Scientist: The target is the catalytic domain of a dual specificity phosphatase from Paracoccaceae. The site covers its phosphate-binding loop and the neighbouring loops and helices, and the binder is a helical minibinder of 63 residues.

The target sequence is: MSVFEIFELPIVTGRIALCPSPGSSGDYPADLRDLLHWAPALVISLTVQAELQACGAAHLGDDLVRRGIDWLHLPVPDFEVPAHMDWPRLHARMTAQFDQGHGVLIHCRGGCGRSGMLVLRAMIAAGEAPDAALARLRGVRPCAVETKAQLAWAQQG

The starting binder is: MLEFLREMGEEPAMRLQDFYDKYGDLEKFLEEFEKDFERQKEKYLPEFVRAHEAVILEARKNL

A model of the two together, with the target as the first chain:
């Protein structure tokens, strides 16, 4: 029942995307291949380790680093928000990639709530009005941002 | 769980065989889906509460 699809938006001068965990299709090598074809410079994984293992993606970070792709593992429990995120530093890292015309790919388990929350915050921080940003994001990924807490966290911009 | 909504909600009747294959039958799928929904319901934005309710209603028509 699970599908692996990458949902992309232009942001600043770069690309940002969200997707389910690689391995969600039941075929991690195939999902990884699709991810690599999208050619991110930075991948941010919001899944907790147990979720990565359940998808057959326990080695995702190693697979990315071996191929010269930056990987940040910032686990957030499902339906929750980050507890101790250094947002200014993370935002600067993403912006550096966008300024080079590069892509940042963000995933959680389903590519909806946790990933949508982070993408939405990045869009608002880039200057988009919050309601317009959410509408634009949901035009690409209708399930983006699932909980009240996730919306509130993203709106801090 | 919201992934099931997306997978199902556009063409529920056309997707029932996919859910049946995973869970063995539609009734078992609905039991697990409703349990998860009730556990997380208060955290959801209202549009996702409504979307869950719509999926449950549509799926029950096909039991």
């Amino acid at each position: 029942m699970s599908v692996f699809e990458i949902f992309e938006l232009p942001i600043v001068t770069g690309r940002i995307a969200l997707c389910p965990s690689p391995g969600s299709s039941g075929d991690y090598p195939a999902d990884l291949r699709d991810l690599l074809h999208w050619a991110p410079a930075l991948v941010i994984s919001l899944t907790v380790q147990a979720e990565l293992q359940a998808c057959g993606a326990a080695h995702l970070g190693d697979d990315l680093v071996r191929r010269g792709i930056d990987w940040l593992h910032l686990p957030v429990p499902d339906f929750e928000v980050p507890a101790h995120m250094d947002w200014p530093r993370l935002h600067a890292r993403m912006t550096a990639q966008f300024d080079q015309g590069h892509g940042v790919l963000i995933h959680c388990r389903g590519g909806c709530g946790r990933s949508g929350m982070l993408v939405l915050r990045a869009m608002i921080a880039a200057g988009e009005a919050p309601d317009a940003a959410l509408a634009r994001l949901r035009g690409v990924r209708p399930c983006a941002v699932e909980t009240k807490a996730q919306l509130a966290w993203a709106q801090q911009g | 769980m919201l992934e099931f909504l997306r997978e199902m909600g556009e063409e529920p009747a056309m997707r029932l065989q996919d859910f049946y294959d995973k869970y063995g039958d539609l009734e078992k799928f609905l039991e697990e889906f409703e349990k998860d929904f009730e556990r997380q319901k208060e955290k959801y934005l209202p549009e996702f509460v409504r979307a869950h309710e719509a999926v449950i209603l549509e799926a029950r028509k096909n039991l």

How do they meet?

Colleague: Every structure and effect here is computed, and none is measured. Binder Gln40 and Tyr44 rest on target Phe79. The binder stretch from Glu42 to Phe48, linking helices 3 and 4, lies along target Cys143 to Lys148, and binder Glu47 pairs with target Arg138. Each design is compared with its parent, the best design so far.

Scientist: What consequence does Q40W have for binding?

Colleague: Predicted binding becomes far weaker. Binder Gln40, in helix 3, lies against target Phe79, but with tryptophan the binder has no reliable placement. The large indole may not fit there, though there are no new contacts to confirm that.

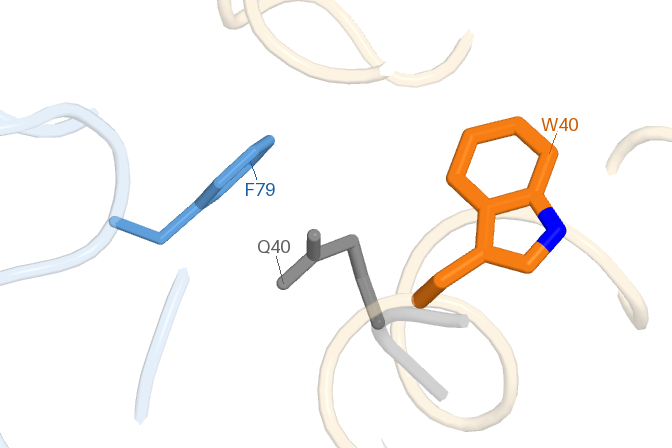
Q40W beside target Phe79, with the old side chain gray, the new one orange and target residues blue. In every panel, a dashed line is a polar contact in that particular model; the text goes by what most predictions agree on, which may be fewer bonds.

Scientist: What would you anticipate from E47H?

Colleague: A decline in predicted binding. Binder Glu47, in helix 4, forms a salt bridge with target Arg138. Histidine lacks the negative charge for that pairing, which is a likely cause, although the new complex is too uncertain to read.

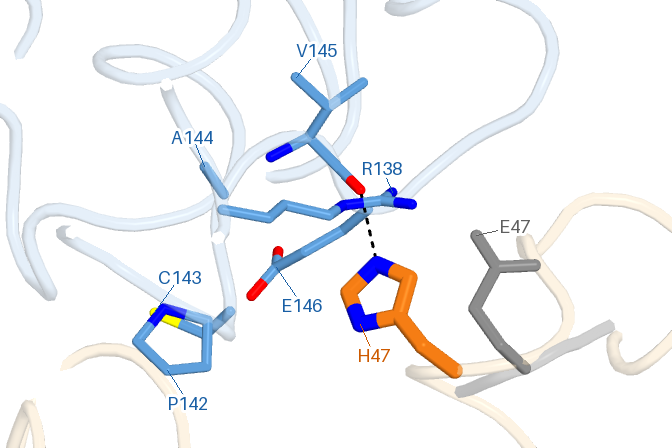
E47H with target Arg138 and Pro142 through Glu146.

Scientist: What is the net effect of K22Y?

Colleague: A net loss in modelled binding. Neither lysine nor tyrosine at this spot in binder helix 2 keeps steady contact with the target, so the contacts don't explain it.

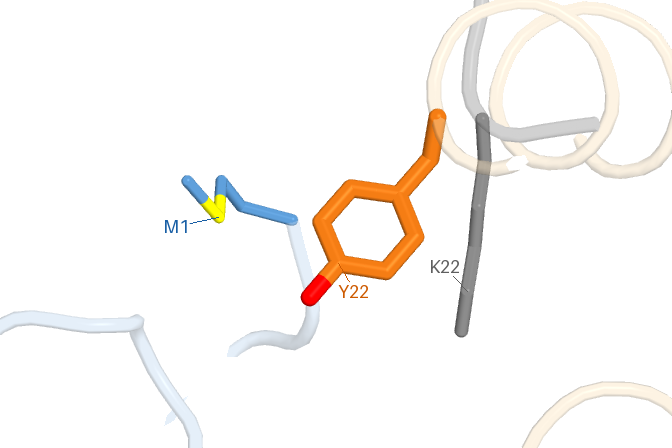
K22Y with target Met1.

Scientist: Does binding survive R6Q intact?

Colleague: Yes, it is predicted to stay about the same. Binder Arg6, in helix 1, has no lasting partner on the target, and glutamine finds none either. The starting design remains the parent.

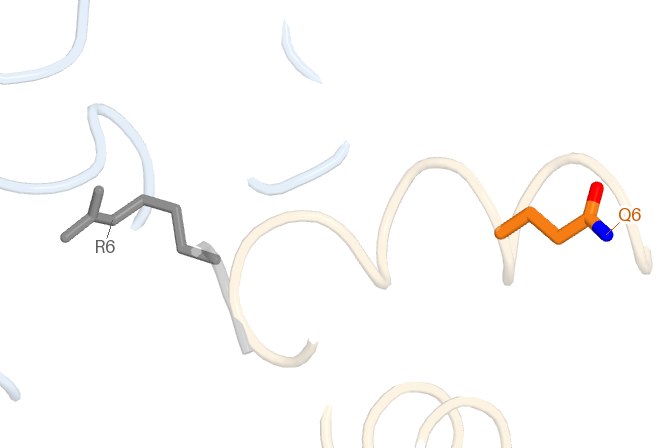
R6Q, with the old binder laid onto the new pose and no target residue near enough to draw.

Scientist: What do E11S and F48T together do to binding?

Colleague: Predicted binding becomes stronger, and this design becomes the parent. In binder helix 2, Glu11 has no steady contact, whereas Ser11 touches target Cys112 and hydrogen-bonds to target Glu146. In binder helix 4, Phe48 lies on target Cys143 and Glu146; threonine keeps the Glu146 contact and adds a hydrogen bond to its backbone.

The binder also shifts. Its Met1 meets target Met1, and its Tyr44 trades target Glu146 for Thr147. Small hydroxyl side chains may fit these loops better, and removing an acid near target Glu146 may ease repulsion, but neither swap can be credited alone.

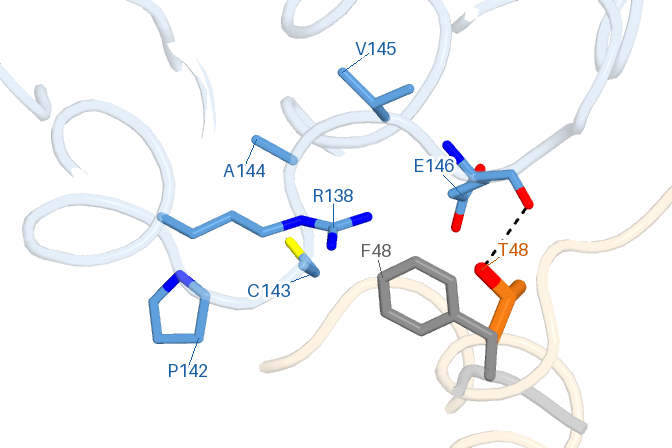
F48T with target Arg138 and Pro142 through Glu146.

Scientist: What would you expect from D18E?

Colleague: Essentially no change in predicted binding. Binder Asp18, in helix 2, forms a salt bridge with target Arg109, and so does glutamate. The flexible arginine presumably accommodates the longer acid.

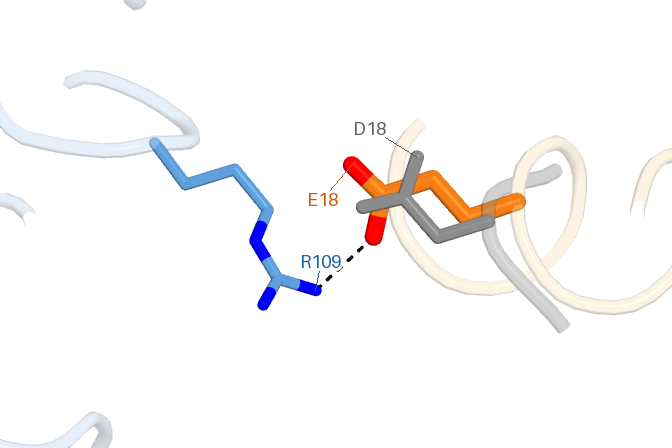
D18E with target Arg109.

Scientist: On balance, what comes of R6F with K43Q?

Colleague: No net effect on computed binding. In binder helix 1, Arg6 only grazes target Met1, while phenylalanine settles against target Met1 and Val3. In binder helix 3, Gln43 keeps lysine's backbone hydrogen bond to target Lys148 and adds contact with Thr147. Extra contacts need not make a better design, and neither swap is kept.

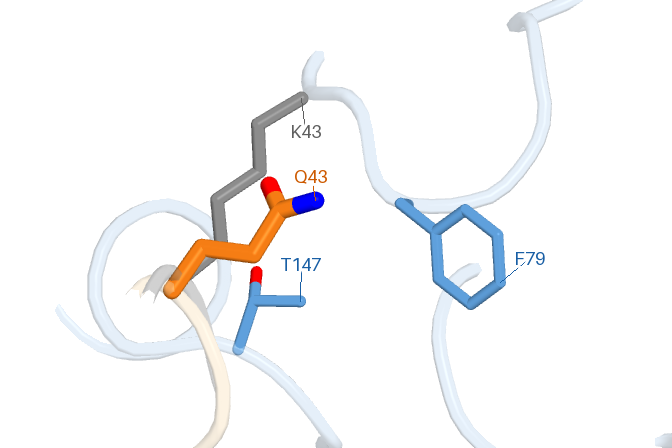
K43Q with target Phe79 and Thr147.

Scientist: Does binding hold up under Y44Q?

Colleague: Yes, it stays about level in the prediction. Binder Tyr44, in the loop after helix 3, touches target Phe79 and Thr147, while glutamine touches only Phe79. The aromatic ring and the Thr147 contact both seem dispensable. The parent keeps tyrosine.

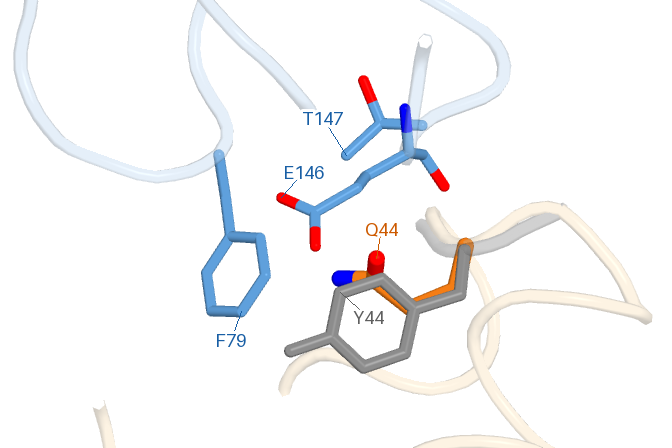
Y44Q with target Phe79, Glu146 and Thr147.

Scientist: What consequence does Y44L have?

Colleague: Modelled binding becomes stronger, and leucine is carried forward. Like glutamine, it keeps tyrosine's contact with target Phe79 and drops Thr147. Binder Ser11 also loses its hydrogen bond to target Glu146. A compact nonpolar side chain may suit the phenyl ring better, but the contacts alone don't account for the gain.

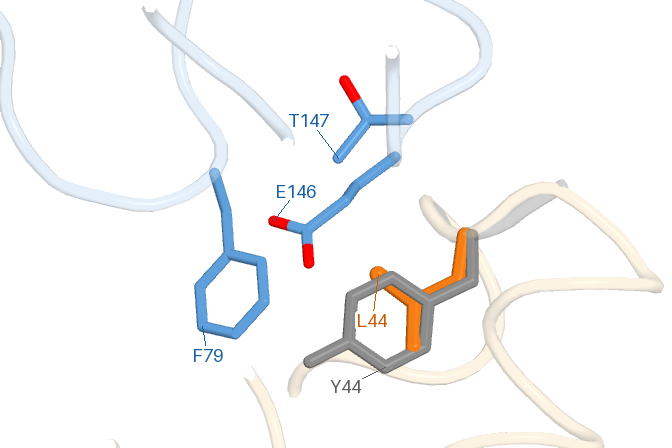
Y44L with target Phe79, Glu146 and Thr147.

Scientist: If you tried L45Y, what would you anticipate?

Colleague: A steep decline in predicted binding. Leu45, in the same binder loop, nestles against target Val145, Glu146, Thr147 and Lys148. Tyrosine keeps the backbone hydrogen bond to target Glu146 but lies against only that residue and Leu151. Binder Glu42 loses its bond to target Lys148, and binder Glu47 parts from target Arg138. The longer, rigid ring probably pries its neighbours away.

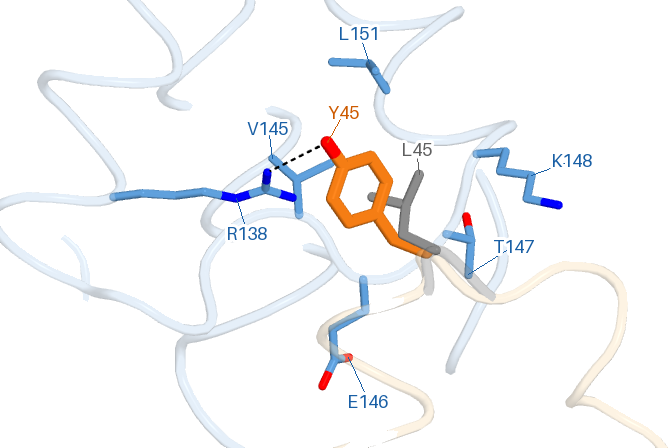
L45Y with target Arg138, Val145 through Lys148, and Leu151.

Scientist: What is the net effect of S11Q with D36N?

Colleague: A net loss in computed binding. Binder Ser11 touches target Cys112, and glutamine reaches Cys143 as well. Binder position 36, in helix 3, merely brushes target Phe79 as either aspartate or asparagine. Glutamine might crowd the cysteines, but its effect can't be separated from the lost charge at 36.

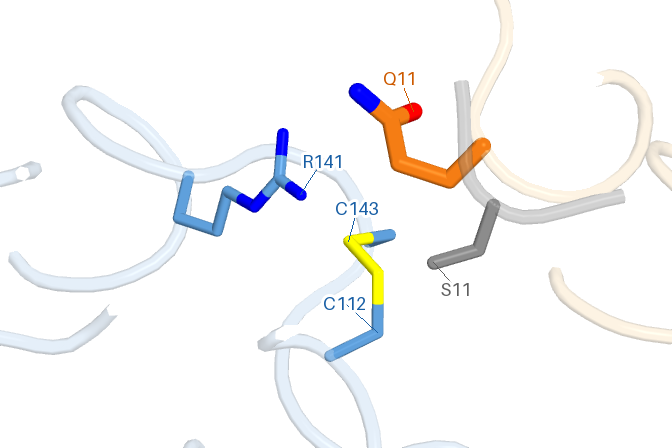
S11Q with target Cys112, Arg141 and Cys143, the old binder laid onto the new pose.

Scientist: Does binding survive Q40H?

Colleague: Yes, it is predicted to remain intact. Histidine leans on target Phe79 just as binder Gln40 does. A small ring is tolerated, which suggests that tryptophan's trouble is bulk, although that swap has a different parent.

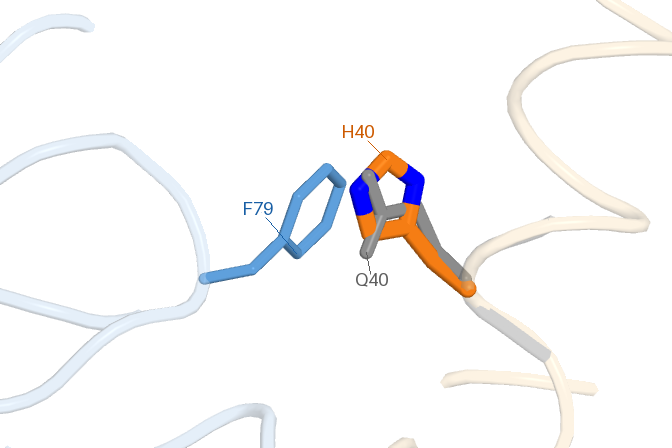
Q40H with target Phe79.

Scientist: And what does Q40N do to binding?

Colleague: Predicted binding is about unchanged. The shorter amide still reaches target Phe79, so this position seems to accept several polar side chains of modest size. Glutamine stays in the parent.

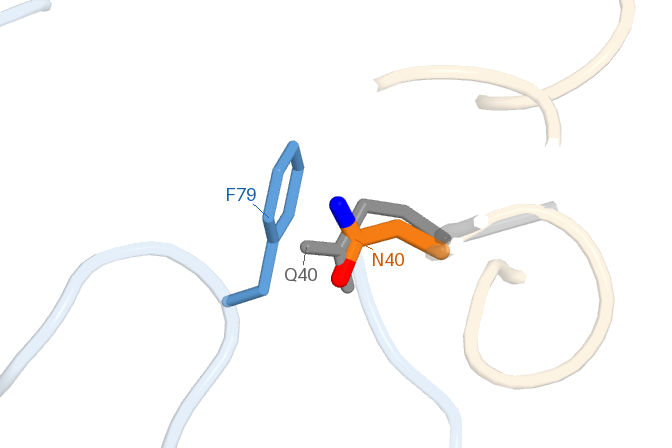
Q40N with target Phe79.

Scientist: What would you expect from R15K with E47Q?

Colleague: A decline in modelled binding. Binder Arg15, in helix 2, forms salt bridges with target Asp78 and Glu146 and lies on Phe79. Lysine keeps the bridges but loses the ring contact. Binder Gln47 still touches target Arg138 and gains a hydrogen bond to the backbone of target Pro142, but glutamate's salt bridge is gone.

Elsewhere, binder Ser11 regains its bond to target Glu146, and binder Met14 leaves target Gly110. A cost from removing the acid would agree with E47H, but either swap could be responsible.

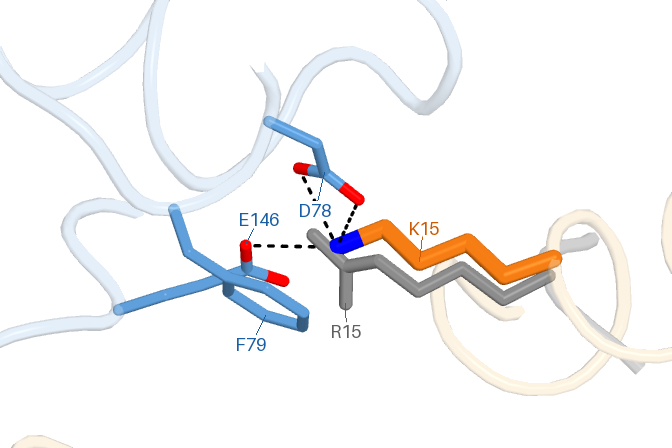
R15K with target Asp78, Phe79 and Glu146.

Scientist: What is the overall effect of E42Q?

Colleague: No net effect on predicted binding. Binder Glu42, in helix 3, hydrogen-bonds to target Lys148 through its own backbone, and glutamine does the same. That is probably why the charge matters little here.

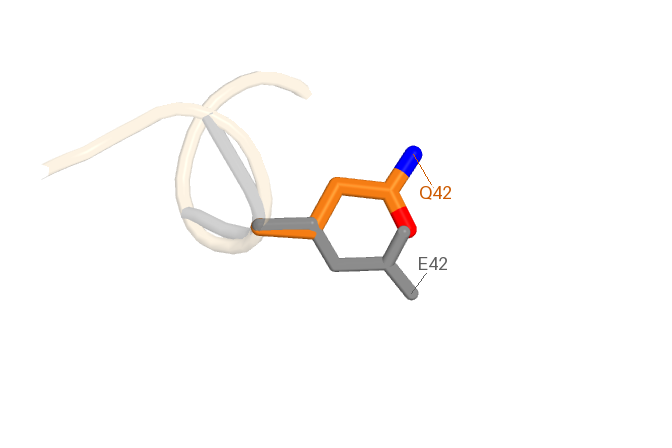
E42Q, with no target residue near enough to draw.

Scientist: Does binding come through F29A intact?

Colleague: Yes, and it is predicted to improve, so this becomes the parent. Neither phenylalanine nor alanine at this position in binder helix 3 holds a target contact, leaving the gain unexplained by the interface. Removing the ring might let the binder's helices settle differently.

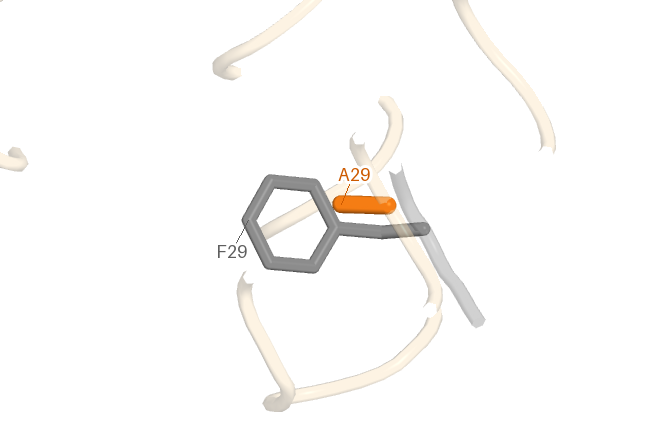
F29A, with no target residue near enough to draw.

Scientist: What consequence does L44A have?

Colleague: Essentially none for computed binding, and leucine stays. Binder Leu44 rests on target Phe79, whereas alanine only skims target Glu146, Thr147 and Lys148. Meanwhile binder His52 picks up target Phe79, and binder Lys43 meets target Thr147. Those contacts may make up for the missing leucine.

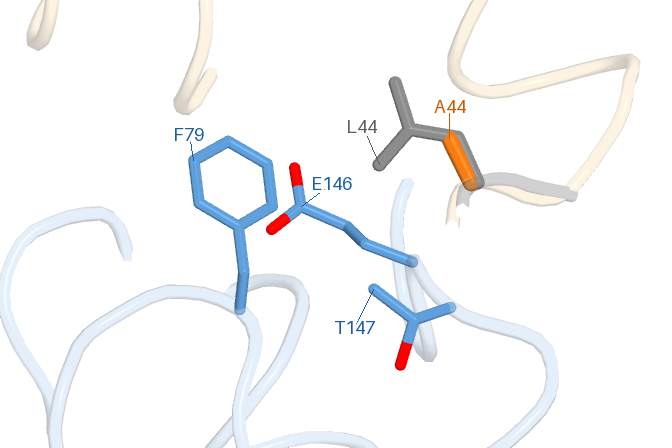
L44A with target Phe79, Glu146 and Thr147.

Scientist: Which design is best overall?

Colleague: The one carrying E11S, F29A, Y44L and F48T. It is predicted to bind far better than the start, with a confidently modelled interface.

Its sequence is: MLEFLREMGESPAMRLQDFYDKYGDLEKALEEFEKDFERQKEKLLPETVRAHEAVILEARKNL

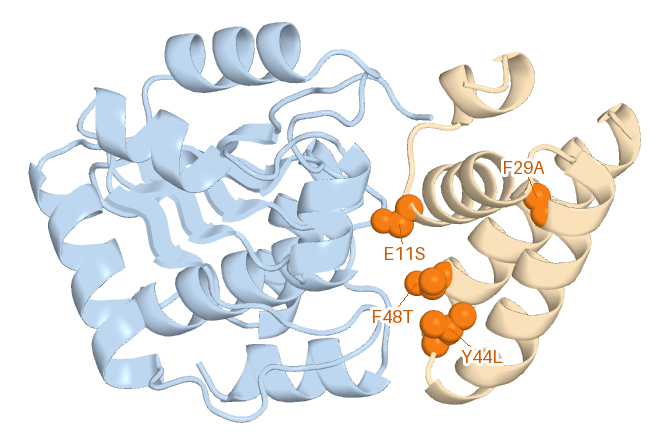
The whole final complex, with the target pale blue, the binder pale orange and side chains that differ from the start as orange spheres.

Scientist: So what does this target want from a binder?

Colleague: The predictions favor a binder loop held by backbone hydrogen bonds to target Glu146 and Lys148, with leucine at 45 fitted against that stretch and an acid at 47 facing target Arg138. Beside target Phe79, they favor a modest side chain at binder position 40 and leucine over tyrosine at 44, where alanine does about as well. Small hydroxyl residues at 11 and 48 are favored as a pair, and so is alanine at 29, away from the interface.

Binder helix 2 supplies much of the remaining contact. Its Arg15 bridges target Asp78 and Glu146, its Met14 lies on target Pro20, Arg109 and Gly110, and either acid at 18 pairs with target Arg109. No design isolates the contribution of 14 or 15.

The predictions argue most strongly against tryptophan at binder position 40 and tyrosine at 45. They also disfavor tyrosine at 22, the combination of S11Q and D36N, and both designs that give up the negative charge at 47.